# Reshaping a nanobody against Naegleria eIF4E

Our target is eukaryotic translation initiation factor 4E from Naegleria.

Target sequence: MSNPTDTENHTTQSPWTLWYHSPRSKINEQNYKAFFTKVKTFNTVEDFWRLFNNVRSPSCLPIGTTYYLMRDGIKPEWEDPQCINGGEMVFSFTKKSRQEADQWWLFSCIMCIGENFIGLGNNICGCIVANRKSMIRISFWLATDEEEYVKRLEDQCKSVFEILSAGSTLFKFDFRSFRANLSKIQDHKE

Starting nanobody, numbered sequentially like the target: QVQLVESGGGSVQAGGSLRLSCAASGSLSSPDPMGWYRQAPGKQRELVAAIVGRFFTNYADFVKGRFTISRDNAKNTVYLQMNSLKPEDTAVYYCKANKLSGSPYKKSQRYWGQGTQVTVSS

A model of the two together, with the target as the first chain:
């Protein structure tokens, strides 16, 4: 995909912020605030590409590392008020599928900043990519866990992946409501 | 309901170029993914190139660098510019579109064109 023309910037509907998180063993009291590092906030497609072209691909990140591309004003935490009653649509890629995971991450970023999901409105909070020991996990965070919105997101993701696939099933879909996490946290007497 | 009509196929010598067009009748929009597939004699249908929105394209490894997919949303048309054609590119080329549904009660709809023949002579 070539960049937009040099003559005009293409403003996103809202600003977006890329966050980096690395909960490595070297984190101590002095480094506690480094759990979440704000990398950059942008509001144009051109600035997205400048940022994207200057950060490492997810598959090349140290294990345990996560990128969060969040709509500005939403913290990269599932507990954020705009996320807490929602959930995540998760796509898990094996390490043999590194290129596909990196491409899906770029696609996820573009779907977010371009507002390309239909019928979801403000309910897309952001997209997240996590490099883990056995897999690369990519998620969309949805502001609601209502079945109608979950079905819309699932169907649209499946339909886009079908077109973009090179003919293999390289990941699994799963939706995970954050409400389950709330129940565990709020259960003080067990 | 969407119908997809391919055009621009034909015969060409190796090293030549062709430009395929896929015109949609009906309403497709920028989020609706579209792609080109091909099927050579005796082979399975395979992805050639896909486009979603204005900025995201994906190409099969065997055609990357020689072919370019693009789309004109105002005309509901997707194009495949094919340069440096090889005899191995001989196939029927099919356009596909998935019209995304904003309804939880209907799935996104798949549409295929009838195909256009591309023949590349040595």
């Amino acid at each position: 995909m070539s960049n937009p023309t040099d003559t005009e910037n293409h403003t996103t509907q809202s600003p977006w912020t890329l966050w980096y998180h690395s909960p490595r063993s070297k984190i101590n009291e002095q480094n506690y605030k480094a759990f979440f590092t704000k990398v950059k906030t942008f509001n144009t497609v051109e600035d997205f590409w400048r940022l994207f072209n200057n950060v490492r691909s997810p598959s090349c990140l140290p294990i345990g590392t996560t990128y969060y591309l969040m709509r500005d004003g939403i913290k990269p935490e599932w507990e954020d008020p705009q996320c807490i009653n929602g959930g995540e649509m998760v796509f898990s890629f094996t390490k043999k599928s590194r290129q596909e995971a990196d491409q899906w991450w770029l696609f996820s970023c573009i779907m977010c900043i371009g507002e390309n999901f239909i019928g979801l409105g403000n309910n897309i909070c952001g997209c997240i990519v996590a490099n883990r020991k056995s897999m690369i996990r990519i998620s969309f965070w949805l502001a609601t866990d209502e079945e109608e919105y979950v079905k819309r997101l699932e169907d649209q993701c499946k339909s886009v992946f079908e077109i973009l696939s090179a003919g293999s099933t390289l990941f699994k879909f799963d939706f995970r409501s954050f409400r389950a996490n709330l129940s565990k946290i709020q259960d003080h007497k067990e | 309901q969407v119908q997809l009509v391919e055009s621009g196929g034909g015969s060409v010598q190796a090293g030549g170029s062709l430009r395929l067009s896929c015109a949609a009748s009906g309403s497709l929009s920028s989020p609706d993914p579209m792609g080109w597939y091909r099927q050579a004699p005796g082979k399975q249908r395979e992805l050639v190139a896909a486009i979603v929105g204005r900025f995201f394209t994906n190409y099969a490894d065997f055609v990357k660098g020689r072919f370019t997919i693009s789309r004109d949303n105002a005309k509901n048309t997707v194009y495949l510019q094919m340069n440096s054609l090889k005899p191995e590119d001989t196939a029927v080329y099919y356009c596909k579109a998935n019209k995304l549904s904003g309804s939880p009660y209907k799935k996104s709809q798949r549409y295929w064109g009838q195909g256009t023949q591309v023949t590349v002579s040595s």

Every structure and outcome you will meet is a model's prediction, untested by experiment.

## Phe56Asn/Asn58Met

We begin in the nanobody's CDR2. Phe56 rests on target Leu106, Phe107, Ile110 and Leu164, while Asn58 hydrogen-bonds to target Gln103 and the Leu164 backbone. This candidate scores level with the starting design, which remains the current lead. Asn56 bonds to the Ile110 backbone, and Met58 lies against Gln103, Phe107 and Leu164. Perhaps the methionine replaces some of the ring's lost packing.

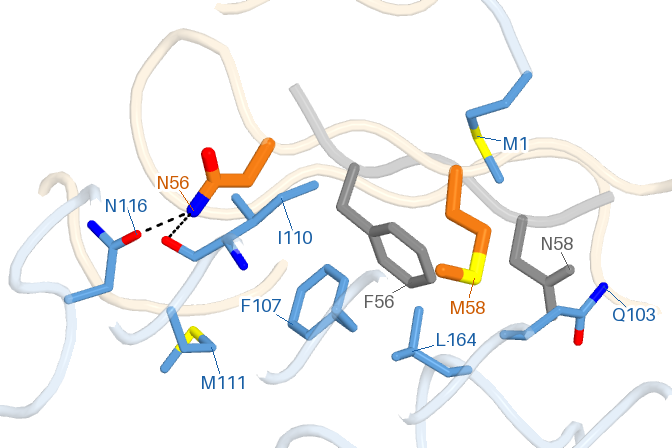
Phe56Asn/Asn58Met near target Gln103, Phe107, Ile110 and Leu164, with old side chains gray, new ones orange and target residues blue. Each close-up shows one of several predicted models, with close polar atoms joined by dashes; the discussion ignores those that don't recur across predictions.

## Asn58Met/Gly102Tyr

Now the same methionine accompanies a swap at CDR3's Gly102, whose backbone bonds to target Arg152. The calculation disfavors the pair. Tyr102 keeps that bond and reaches target Ile118, but Met58 gives up asparagine's hydrogen bonds, and binder Ala50 and Val52 leave target Leu164. Either swap could be responsible.

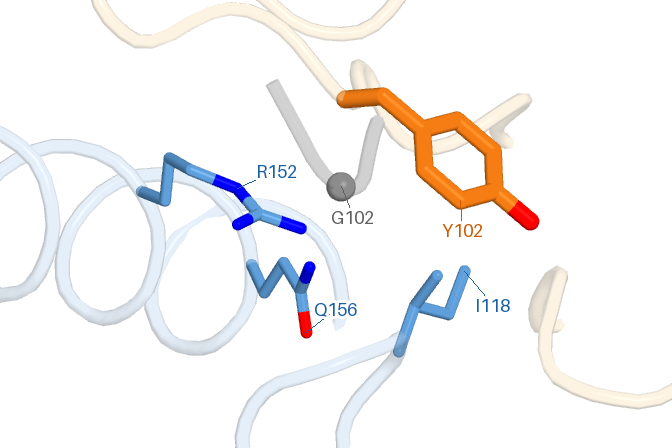
Gly102Tyr beside target Ile118, Arg152 and Gln156.

## Leu100Val

Leu100, in CDR3, nestles against target Ile118, Gln156 and Val160. With valine here, the modelled interface deteriorates. Contact with Val160 disappears, as does binder Ser101's backbone bond to Gln156. Valine is probably too short to span this largely hydrophobic patch.

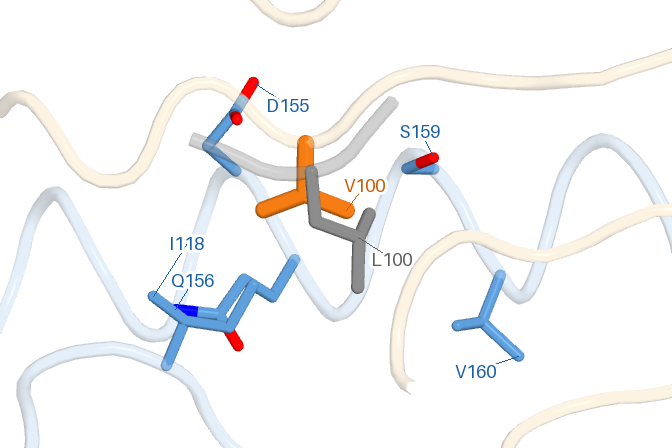
Leu100Val with target Ile118, Gln156 and Val160.

## Thr57Ser/Arg110Asn

CDR2's Thr57 has no steady partner, whereas CDR3's Arg110 forms a salt bridge with target Glu162. The model sees little difference, so we keep the current lead. Ser57 likewise has no lasting contact, and Asn110 only grazes target Ser159 and Glu162. The bridge seems dispensable, possibly because binder Lys96 also pairs with Glu162.

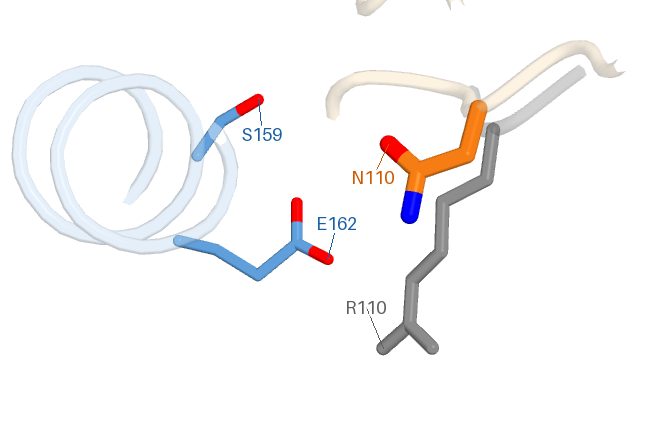
Arg110Asn near target Ser159 and Glu162.

## Gly102Ala

Back to Gly102 and its backbone bond to target Arg152. Alanine is expected to enhance affinity, and this candidate becomes the current lead. The bond survives, and the new methyl group meets target Ile118; CDR2's contacts also shift. Alanine may add packing while steadying the loop. Tyrosine reached Ile118 too, so that contact alone guarantees nothing.

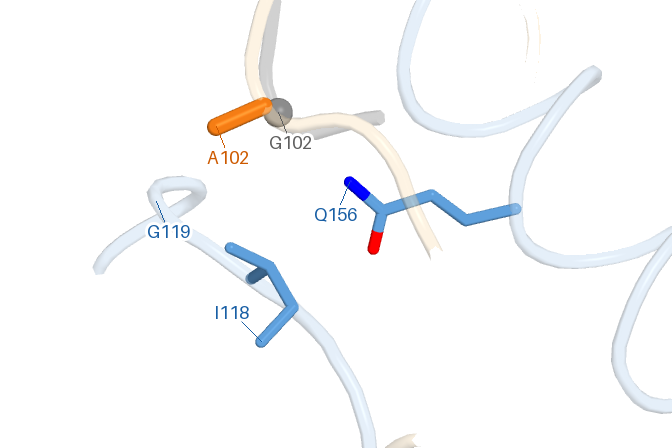
Gly102Ala with target Ile118, Gly119 and Gln156.

## Asn58Tyr

In the current lead, CDR2's Asn58 touches target Phe107 and bonds to the Leu164 backbone. Tyrosine scores about the same and is not retained. It leans on target Gln103 instead, while binder Ala50 loses target Ile163 and Leu164. The contacts don't explain why these losses cost so little.

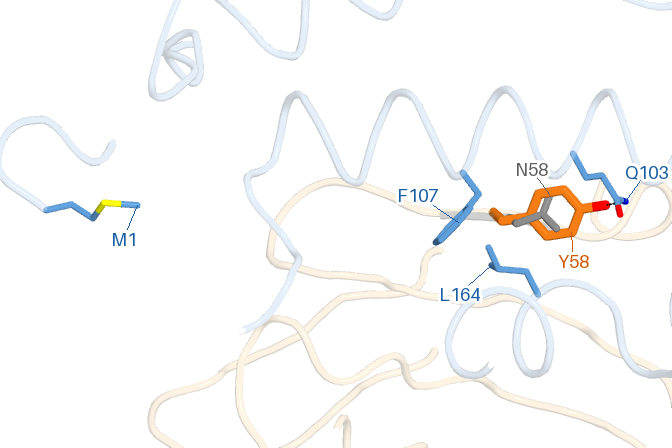
Asn58Tyr among target Gln103, Phe107 and Leu164.

## Ala50Phe/Val52Ile

Here two CDR2 residues grow: Ala50, which contacts target Ile163 and Leu164, and Val52, which contacts target Asn116 and Leu164. By the model, this candidate is less likely to bind. Phe50 meets Phe107 and Ile163, and Ile52 meets Met111 and Asn116, but both lose Leu164, as does Asn58's hydrogen bond. Their combined bulk may displace the loop.

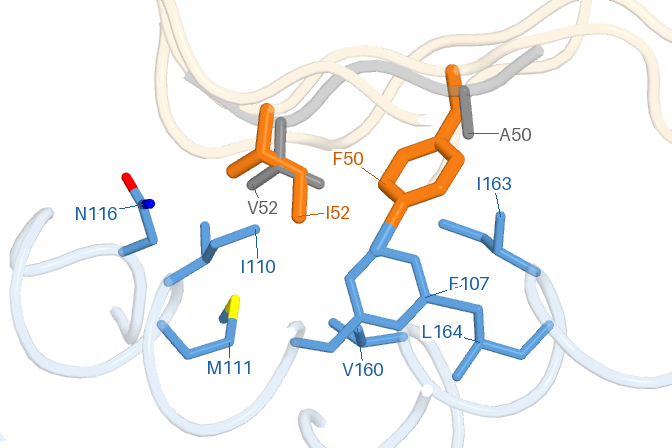
Ala50Phe/Val52Ile around target Phe107, Met111, Asn116, Ile163 and Leu164.

## Asn58Ser/Lys107His

Asn58, with its bond to the target's Leu164 backbone, changes alongside CDR3's Lys107, which just brushes target Asp155. The pair scores below the current lead. His107 bonds to Asp155, while Ser58 keeps contact with target Phe107 but drops the backbone bond. Tyrosine lost that bond without penalty, so it cannot be the whole explanation.

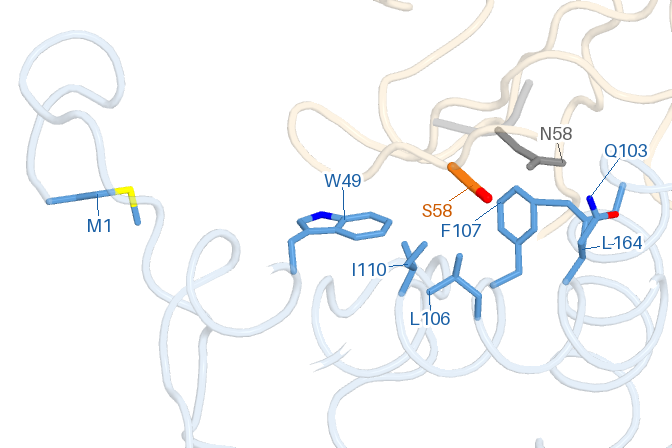
Asn58Ser near target Gln103, Phe107 and Leu164.

## Ser101His

CDR3's Ser101 holds target Gln156 through its backbone. Histidine leaves the prediction essentially unchanged, and the current lead stands. The bond persists, presumably because it needs no particular side chain.

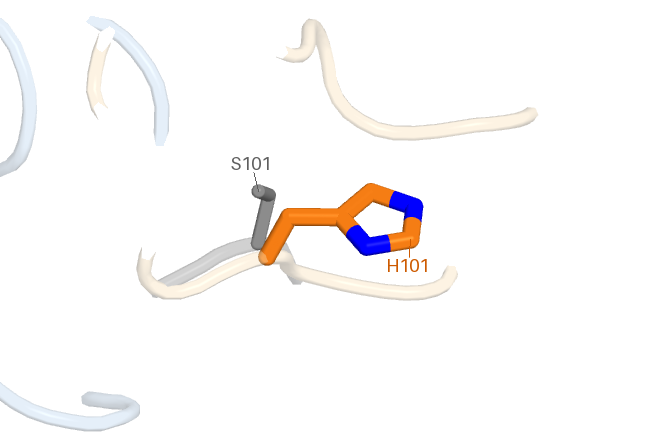
Ser101His, with no target residue close enough to be drawn.

## Pro33Gly/Phe56His

CDR1's Pro33 sits on target Val160 and Ile163, and CDR2's Phe56 now lies against target Val45, Trp49, Ile110, Ile113 and Gly114. The modelled interface deteriorates sharply. The model cannot place this nanobody reliably, so we have no new contacts to read. Loosening one loop while making another more polar may be too much at once.

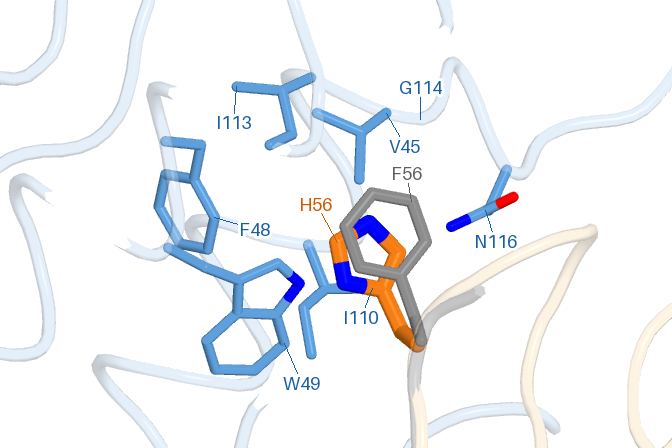
Phe56His laid onto the earlier design's pose, near target Val45, Trp49, Ile110 and Ile113.

## Pro33Ala/Ser101Thr

Again we change Pro33, over target Val160 and Ile163, together with Ser101, backbone-bonded to target Gln156. The calculation has no clear preference, and neither swap is carried forward. Ala33 retains Ile163 but not Val160, and Thr101 preserves the bond. A small nonpolar residue apparently suffices at 33.

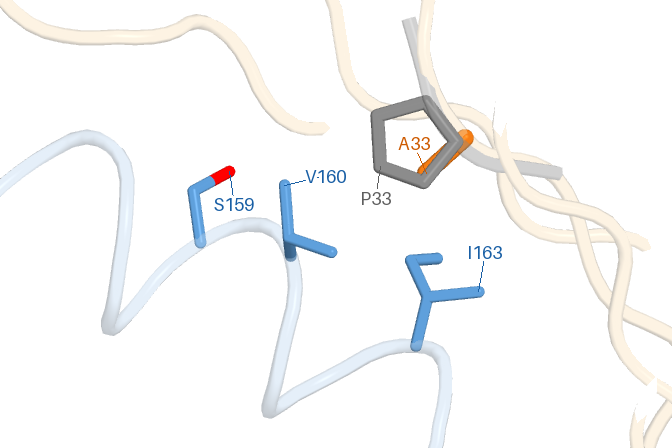
Pro33Ala facing target Ser159, Val160 and Ile163.

## Ser108Asp

Ser108, in CDR3, hydrogen-bonds to target Asp155 through both backbone and side chain. Aspartate is expected to reduce affinity greatly. Asp108 abandons Asp155 and bonds to target Ser159, while binder Leu100 loses target Gln156. The likely cause is replacing a hydrogen-bond donor with a negative charge that repels Asp155.

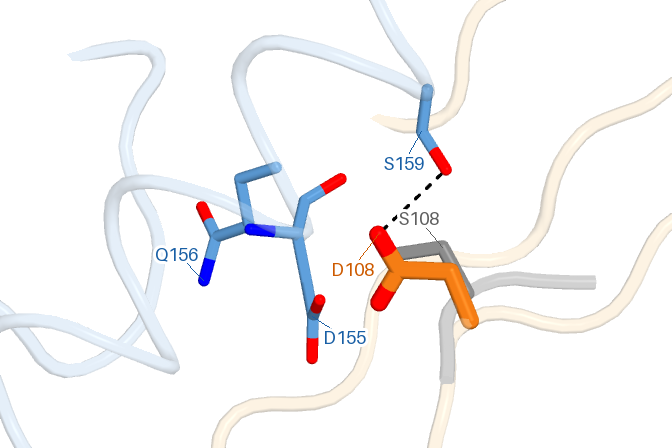
Ser108Asp beside target Asp155, Gln156 and Ser159.

## Val52Leu

CDR2's Val52, touching target Asn116 and Leu164, now changes alone. Leucine scores above the current lead and takes its place. It keeps both partners and adds target Val160. Its longer reach plausibly fills space on this hydrophobic helix without giving up Leu164, which the Phe50/Ile52 pair lost.

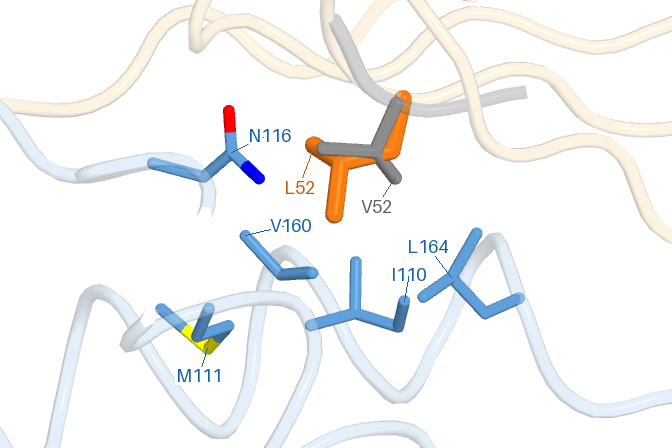
Val52Leu with target Asn116, Val160 and Leu164.

## Pro31Lys/Pro104Lys

CDR1's Pro31 lies along the target loop of Asn116, Phe117 and Ile118, and CDR3's Pro104 rests on target Glu148 and Arg152. The calculation favors the two lysines, giving us a new current lead. Lys31 bonds to the backbones of target Glu115 and Phe117 and still contacts Ile118, while Lys104 only skims the proline's partners. Exposed backbone carbonyls suit a lysine, so those bonds may explain the gain, though neither swap is tested alone.

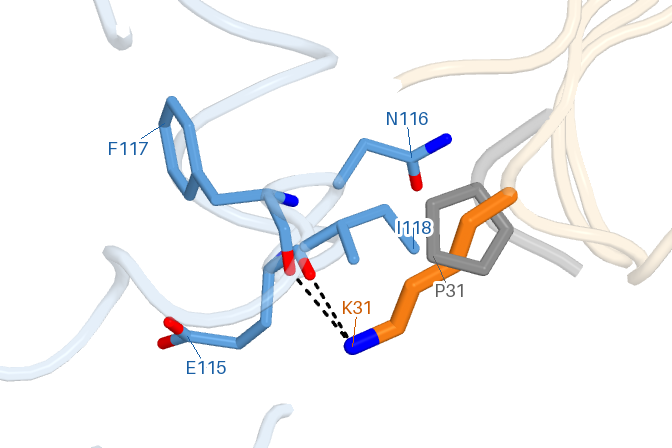
Pro31Lys along target Glu115, Asn116, Phe117 and Ile118.

## Pro33Gln

Pro33 still covers target Val160 and Ile163. With glutamine, the nanobody is far less likely to bind, by the model. Gln33 keeps Ile163 and bonds to target Ser159 but loses Val160, and binder Lys31 loses its bond to Phe117. Since alanine also lost Val160 with little effect, the trouble is probably a longer, polar side chain unsettling its neighbors.

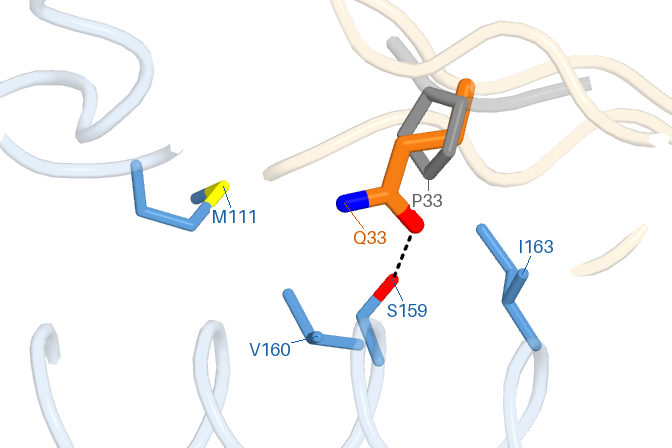
Pro33Gln against target Ser159, Val160 and Ile163.

## The resulting design

The best design carries Pro31Lys/Val52Leu/Gly102Ala/Pro104Lys. It scores far above the start, with a confidently predicted interface.

Final sequence: QVQLVESGGGSVQAGGSLRLSCAASGSLSSKDPMGWYRQAPGKQRELVAAILGRFFTNYADFVKGRFTISRDNAKNTVYLQMNSLKPEDTAVYYCKANKLSASKYKKSQRYWGQGTQVTVSS

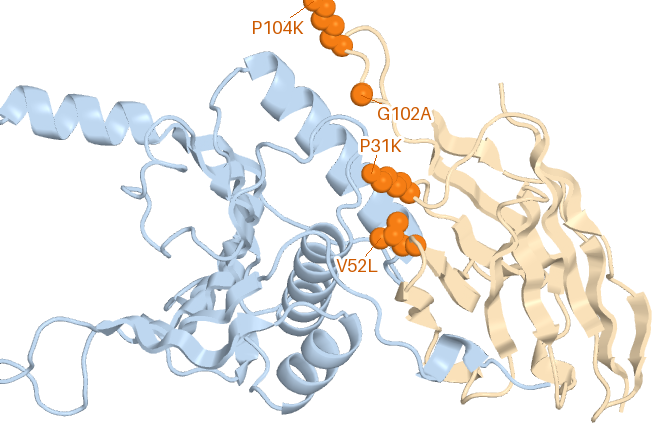
The whole final complex, with the target pale blue, the nanobody pale orange and side chains that differ from the start as orange spheres.

## What this target wants

The predictions favor well-fitted nonpolar side chains over the target's Val160, Ile163 and Leu164: leucine at binder positions 52 and 100, and small residues such as Pro33 and Ala50. Binder Phe56 covers the neighboring hydrophobic patch around target Ile110, although Asn56/Met58 is a comparable alternative. Beside target Ile118, alanine is preferred at 102, and Lys31, introduced with Lys104, engages the loop's backbone.

The acidic residues call for complementary partners: binder Ser108 donates hydrogen bonds to target Asp155, while Lys96 and Asn98, never varied, hold target Glu162. Binder positions 57, 101 and 110 appear more forgiving.

The calculations advise against a negative charge at 108, glutamine at 33, a shortened side chain at 100, and the combinations Gly33/His56 and Phe50/Ile52. They also caution that a new hydrogen bond need not make up for a poorer fit around it.